The binder covers a largely helical surface of acyl carrier protein, where aspartates and glutamates surround exposed leucine, valine and methionine side chains. It is a helical minibinder of 74 residues.

Target sequence: MVAALRSAVSSLVRARAPLAIARQATPVARAAIVTPRFAPVRFYAASAGLSKSDIETRIVDVLKTFEKVDPSKVSAASSFTTDLGLDSLDAVEVVMAIEEEFTIEIPDEEADNITTVQQAIDYIAKTPEAV

Starting binder: SEELIREYLRIERMIRRLMRRMDRLIRGFAAMRSEEERRRMRAEVKEQLRRLERAMEELILRLMELDEMIARHQ

Structure prediction before any mutation:
């Protein structure tokens, strides 16, 4: 039973994921070649950087946009799954929303390790390109 | 066109992360050492995998649609 279920799900995911990855690479490469970038953001690098207080406020506001999240339960100590009731899909969406809020891309390995509000705050605080 | 490419990159990242979560769920379930624990957790793991699989299917279809739209703007 378990082996059959695991095999069926794994086969479905593998069959779809390689196709999507191959197609994604082609459009990105074309866009990068033909479109000039916006003006450099070097003026952001000259700024004083983000305070942890501002980072916390913005992350809390992002979490409050999730319908499942009880705003009264959101604090720096909150675990996305244990304290806020988010499942694995929700947790991925939360980290994606945080990346969009701060205009960064978190490496997958680091994104996997961000499971609490405090961990997200600490990651953004040490990330120089975060805005 | 920049909006389409930005959305494409976002969905591609989401797909990649969902695949990592599914793999971790499957491996974690297979690594449970007790048959009693596996029996207890089977329904929950199956439901989480179903949600992830459904989300993946929707995202892959959207990605294919975006790929076609971006190609038309070339």
């Amino acid at each position: 039973m378990v082996a059959a279920l695991r095999s069926a799900v794994s086969s479905l995911v593998r069959a779809r994921a390689p196709l999507a990855i191959a197609r994604q690479a082609t459009p990105v490469a074309r866009a990068a070649i033909v479109t000039p970038r916006f003006a450099p953001v070097r003026f952001y690098a000259a700024s004083a950087g983000l305070s942890k207080s501002d980072i916390e406020t913005r992350i809390v506001d992002v979490l409050k946009t999730f319908e499942k999240v009880d705003p009264s339960k959101v604090s720096a100590a909150s675990s996305f799954t244990t304290d806020l009731g988010l499942d694995s899909l929700d947790a991925v969406e939360v980290v994606m929303a945080i990346e969009e809020e701060f205009t960064i891309e978190i490496p997958d390995e680091e994104a996997d390790n961000i499971t609490t509000v405090q961990q997200a705050i600490d990651y953004i605080a040490k990330t120089p390109e975060a805005v | 066109s920049e909006e389409l490419i930005r959305e494409y990159l976002r969905i591609e990242r989401m797909i990649r992360r969902l695949m990592r979560r599914m793999d971790r769920l499957i491996r974690g379930f297979a690594a449970m050492r007790s048959e009693e624990e596996r029996r207890r957790m089977r329904a929950e793991v199956k439901e989480q995998l179903r949600r992830l699989e459904r989300a993946m299917e929707e995202l892959i279809l959207r990605l294919m649609e975006l790929d076609e739209m971006i190609a038309r703007h070339q």

Every structure and every verdict on binding here comes from computation, and none from experiment. Each variant is made from the best design so far, the incumbent, and compared with it. Replacements are always in the binder.

## Variant 1: Arg17 and Ala55

Arg17, in the first helix, lies against target Val92 and Met96, forms salt bridges with Glu99 and Asp108, and hydrogen-bonds to the backbone of Ile106. Ala55, in the second, touches target Leu89. What follows from Arg17 to Lys with Ala55 to Val?

Result: Predicted affinity falls sharply, and the starting design stays. No reliable binding arrangement emerges. Lysine may fail to reproduce arginine's spread of hydrogen bonds, but the valine could also be responsible.

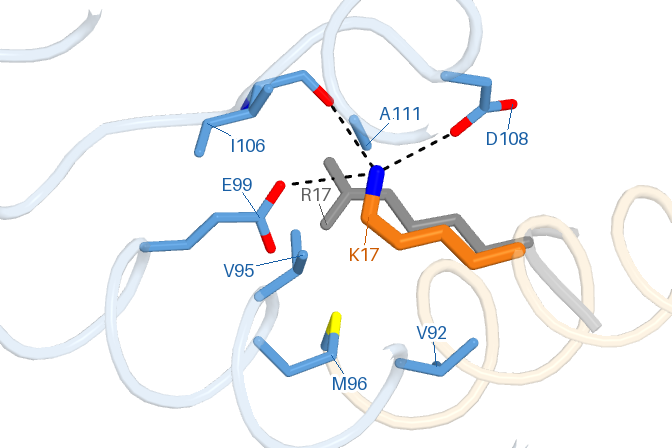
Arg17 to Lys near target Glu99, Ile106 and Asp108, with the old side chain gray, the new one orange and target residues blue. In every panel, a dashed line is a polar contact in that particular model; the text goes by what most predictions agree on, which may be fewer bonds.

## Variant 2: Arg16

Arg16 rests against target Asp108 and pairs with its charge. How does Arg16 to Met, long but neutral, fare?

Result: Predicted binding is reduced, and the binder's placement becomes uncertain. The likely cost is the salt bridge, which methionine cannot form.

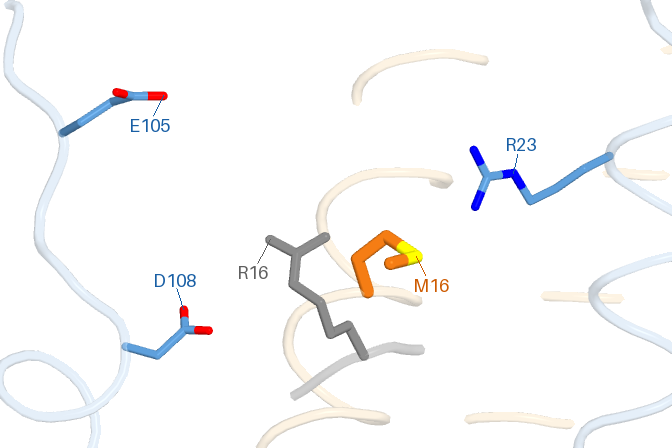
Arg16 to Met, with target Arg23, Glu105 and Asp108.

## Variant 3: Arg13 and Arg51

Arg13 touches target Met96 and Glu105 and bridges to Glu99. Binder Arg51 pairs with target Asp87, close to the like charge of Lys68. What do Arg13 to Asp and Arg51 to Lys do together?

Result: The pair is predicted to be severely damaging, leaving no dependable model of the complex. An aspartate facing glutamates probably repels them, though its effect cannot be separated from the lysine's.

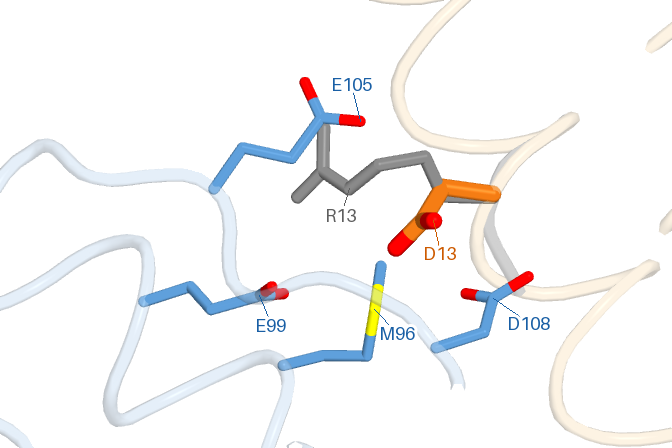
Arg13 to Asp, overlaid on the earlier pose, with target Met96, Glu99 and Glu105.

## Variant 4: Leu63

Leu63, in the second helix, has no consistent contact with the target. Does Leu63 to Pro matter?

Result: Predicted affinity falls. The binder shifts, and the proline meets target Arg16. Proline lacks the backbone amide hydrogen that a helix uses, so distortion is a plausible cause.

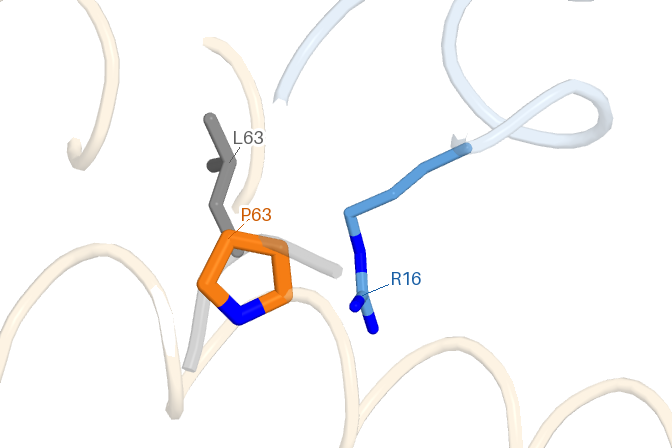
Leu63 to Pro beside target Arg16, with the old binder overlaid on the new pose.

## Variant 5: Arg16

Consider again the salt bridge from Arg16 to target Asp108. What happens with Arg16 to Tyr, which offers a ring and a hydroxyl?

Result: Predicted binding is greatly reduced, with no trustworthy pose. Both neutral replacements here fare poorly, suggesting that the positive charge matters.

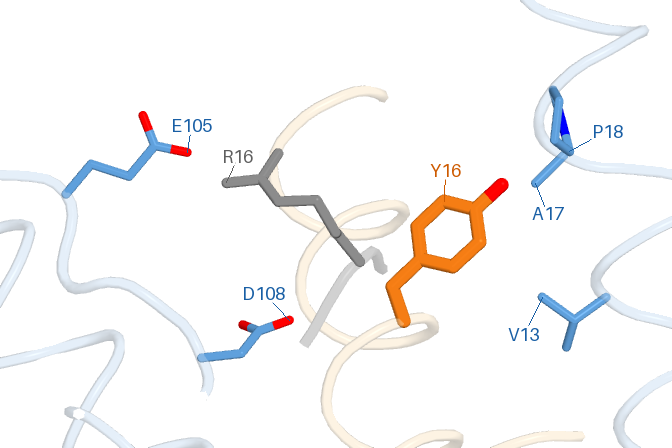
Arg16 to Tyr, with target residues including Glu105 and Asp108.

## Variant 6: Ile26

Ile26, in the first helix, only grazes target Arg6. What comes of introducing a negative charge with Ile26 to Glu?

Result: Predicted binding is essentially unchanged, and the incumbent stays. The binder repositions and the glutamate lies against target Val2, with no salt bridge to Arg6.

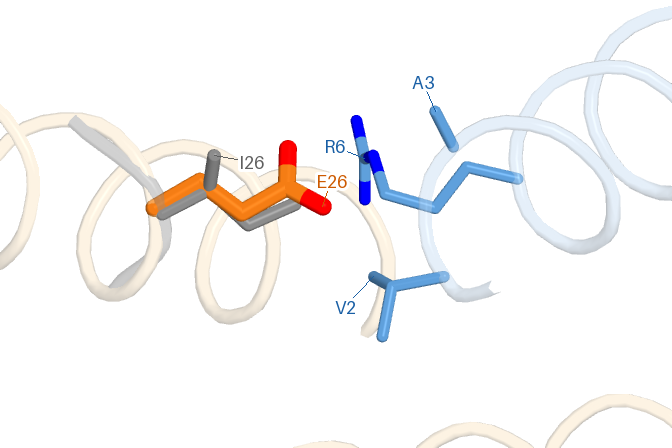
Ile26 to Glu near target Val2, Ala3 and Arg6, with the old binder superimposed on the new pose.

## Variant 7: Leu63

Leu63 still lacks a steady partner on the target. How does the larger side chain of Leu63 to Phe do?

Result: It is predicted to be tolerated, but is not kept. The ring brushes target Val13, and in a shifted pose binder Ile15, Met19 and Met64 reach target Val9, Arg6 and Leu12, respectively. Added contacts need not bring a predicted gain.

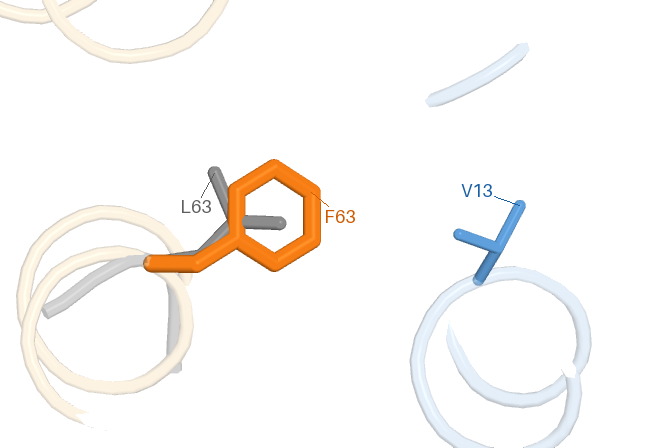
Leu63 to Phe beside target Val13, with the old binder overlaid on the new pose.

## Variant 8: Arg10

Arg10, in the first helix, leans on target Met96 and forms a salt bridge with Glu100. What should we expect from Arg10 to Ile?

Result: Predicted affinity rises sharply, and this variant becomes the incumbent. Ile10 only skims target Met96. Binder Met14 gains target Glu93, and binder Gln48 gains target Asp87 and a hydrogen bond to the Ser88 backbone, while binder Leu18 loses target Leu89. The interface may settle better overall, but the isoleucine's own contact does not explain the gain.

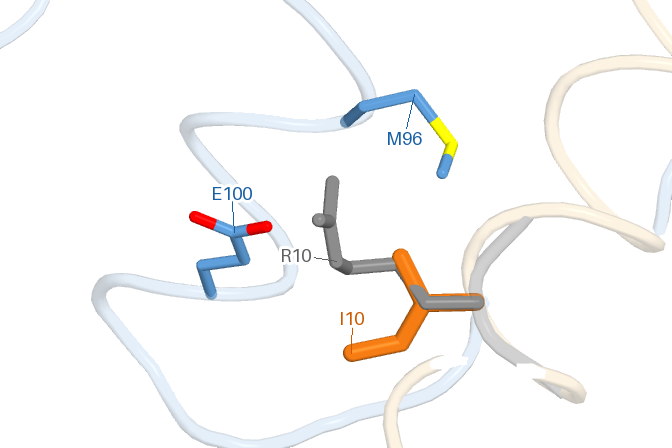
Arg10 to Ile near target Met96 and Glu100, with the old binder superimposed on the new pose.

## Variant 9: Arg17

Arg17 now touches target Val92, Met96 and Ala111, retaining its polar links to Glu99, Asp108 and Ile106. What is the effect of Arg17 to Met?

Result: It is predicted to be highly damaging, and the binder cannot be placed with confidence. Methionine could suit the hydrophobic neighbours, so the missing salt bridges and backbone hydrogen bond are the likelier cause.

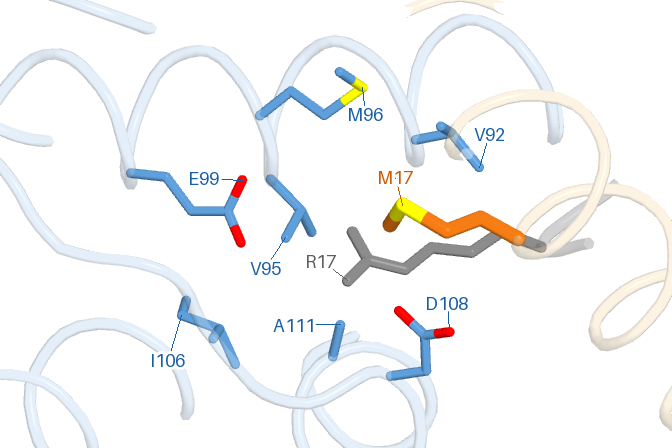
Arg17 to Met among target Val92, Met96, Glu99, Ile106 and Asp108.

## Variant 10: Ile70

Ile70, near the end of the second helix, makes glancing contact with target Leu19. Does Ile70 to Leu change anything?

Result: Predicted binding is about the same, so Ile70 stays. The pose moves and the leucine finds no lasting contact, as might be expected of a peripheral position.

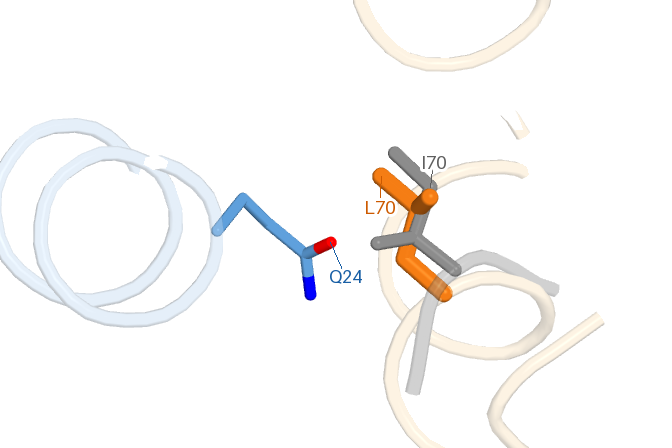
Ile70 to Leu with target Gln24, the old binder overlaid on the new pose.

## Variant 11: Arg13 and Gln48

Arg13 now bridges to target Glu99 and Glu105. Binder Gln48 touches target Asp87 and hydrogen-bonds to the side chain and backbone of Ser88. How do Arg13 to Gln and Gln48 to Thr fare?

Result: Predicted affinity falls steeply, and no convincing pose remains. Glutamine lacks the charge and threonine may lack the reach; either could account for the loss.

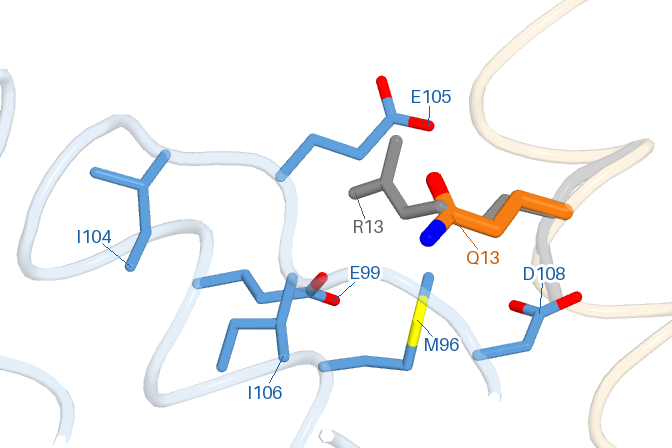
Arg13 to Gln, overlaid on the earlier pose, near target Glu99 and Glu105.

## Variant 12: Met22

Met22, in the first helix, scarcely reaches target Val2. What does Met22 to Leu, one hydrophobic residue for another, bring?

Result: Predicted binding is strongly reduced. The binder shifts, Leu22 meets target Val9, and binder Leu18 regains target Leu89. These contacts offer no clear explanation for so large a drop.

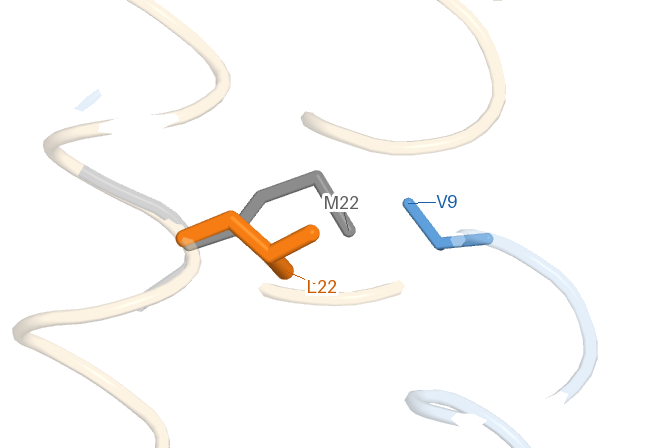
Met22 to Leu beside target Val9, with the old binder superimposed on the new pose.

## Variant 13: Arg13

Return to Arg13 and its salt bridges with target Glu99 and Glu105. What does Arg13 to Glu do alone?

Result: The replacement is predicted to be severely damaging, with no reliable placement. Reversing the charge probably turns attraction into repulsion, consistent with the earlier variants that remove this arginine.

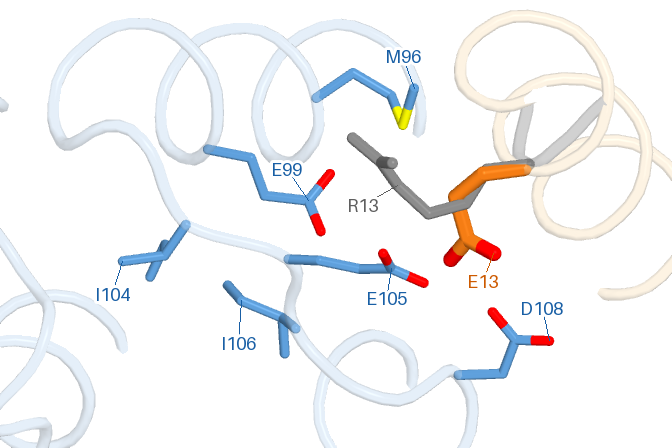
Arg13 to Glu, overlaid on the earlier pose, near target Glu99, Glu105 and Asp108.

## Variant 14: Met14

Met14, midway along the first helix, rests against target Glu93. How does the site respond to Met14 to Phe?

Result: Predicted binding is improved, and Phe14 joins Ile10 in the incumbent. The ring contacts target Val92, Glu93 and Met96, while a shift brings binder Glu12 against target Val13. A broad aromatic face probably covers this partly hydrophobic patch more fully.

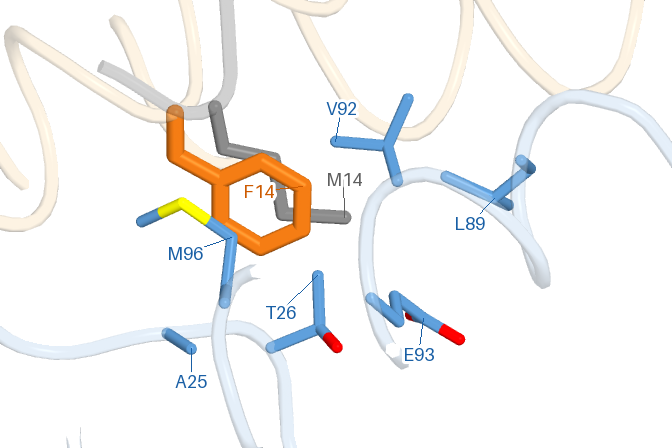
Met14 to Phe among target Leu89, Val92, Glu93 and Met96.

## Variant 15: Ile10 and Arg20

Ile10 grazes target Met96, while binder Arg20 touches target Asp108 and pairs with Asp112. What follows from Ile10 to Arg with Arg20 to Asn?

Result: The pair is predicted to be tolerated, and the incumbent stands. Arg10 recovers its salt bridge to target Glu100, while Asn20 has no steady partner. Binder Arg17 trades target Ala111 for Val92, and binder Arg16 loses its packing against target Asp108. The effects may offset each other, but this cautions against treating arginine at position 10 as always costly.

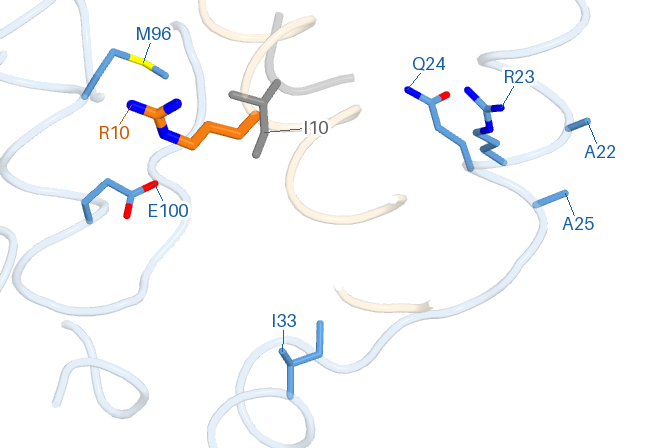
Ile10 to Arg, with target residues including Met96 and Glu100.

## Variant 16: Ile26 and Arg51

Ile26 currently has no stable target contact. Binder Arg51 lies against target Leu89 and bridges to Asp87 and Asp90, with Lys68 nearby. What do Ile26 to Leu and Arg51 to Gln produce?

Result: Predicted affinity falls a long way. Leu26 remains unengaged, and Gln51 only brushes target Asp87. As the pose shifts, binder Tyr8, Glu12 and Ile15 lose target Arg16, Val13 and Val9, respectively. The lost salt bridges are a plausible cause, although neither replacement is tested alone.

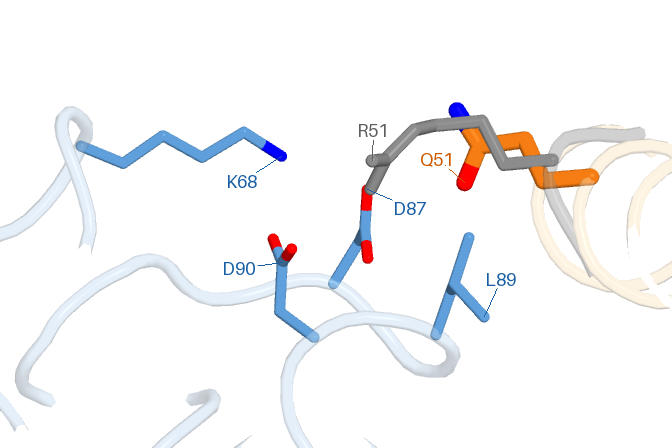
Arg51 to Gln among target Lys68, Asp87, Leu89 and Asp90.

## Variant 17: Ile11 and Arg21

Ile11 makes no persistent target contact, and Arg21 lies against target Val92 without a salt bridge. How do Ile11 to Thr and Arg21 to Ala fare?

Result: The pair is predicted to be advantageous, and both enter the incumbent. Thr11 stays off the target, Ala21 just reaches target Val92, and the pose shifts, parting binder Leu63 from target Leu12. Removing a bulky, unpaired charge beside valine may help, but the credit cannot be assigned to either replacement.

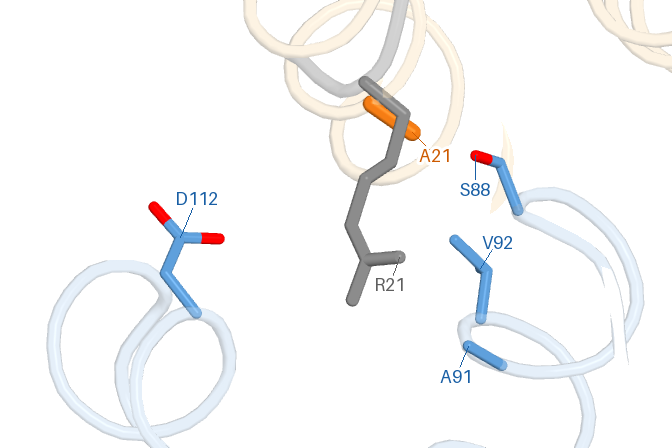
Arg21 to Ala near target Ser88, Ala91, Val92 and Asp112.

## Variant 18: Phe14

Phe14 covers target Val92, Glu93 and Met96. What does the added hydroxyl of Phe14 to Tyr do?

Result: Predicted binding is effectively unchanged, and Phe14 stays. Tyrosine keeps the packing and adds a hydrogen bond to target Glu93, which may only repay the cost of taking those polar groups out of water.

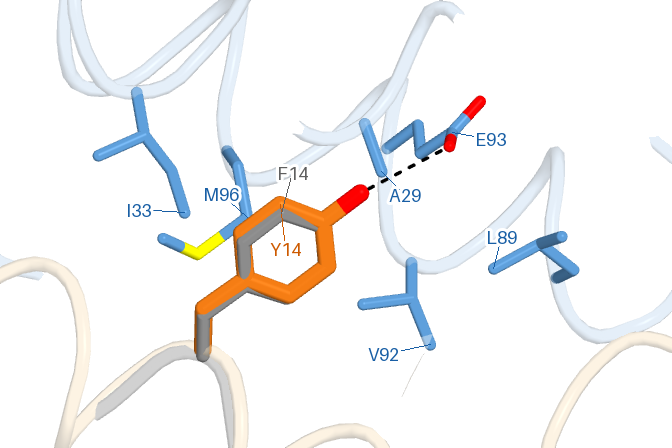
Phe14 to Tyr near target Val92, Glu93 and Met96, with the old binder overlaid on the new pose.

## What the predictions favor

The best design is variant 17, carrying Arg10 to Ile, Ile11 to Thr, Met14 to Phe and Arg21 to Ala. Its predicted binding is greatly improved over the start, and its interface is modelled with confidence.

Final binder: SEELIREYLITERFIRRLMRAMDRLIRGFAAMRSEEERRRMRAEVKEQLRRLERAMEELILRLMELDEMIARHQ

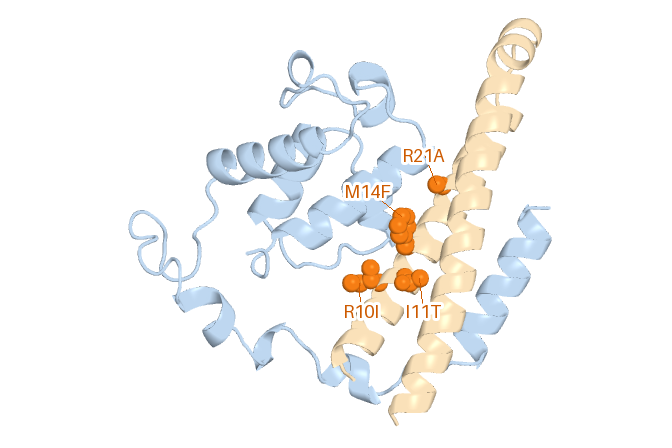
The whole final complex, with the target pale blue, the binder pale orange and side chains that differ from the start as orange spheres.

The predictions favor arginines facing the target's acidic stretch from Glu99 to Asp108. Binder Arg13, Arg16 and Arg17 have the clearest support, since single replacements at each reduce predicted binding. On the second helix, Arg51 pairs with target Asp87 and Asp90, and binder Gln48 hydrogen-bonds to target Ser88, though the evidence for both comes from paired replacements.

Over target Val92 and Met96, the predictions favor an aromatic ring at binder position 14, either phenylalanine or tyrosine. Isoleucine at 10 helps in the starting context, and threonine at 11 with alanine at 21 helps as a pair. Binder positions 26, 63 and 70 allow some variation.

The changes to avoid, on these predictions, are an acidic residue at binder position 13, loss of positive charge at 16 or 17, leucine in place of Met22, and proline at 63 within the second helix.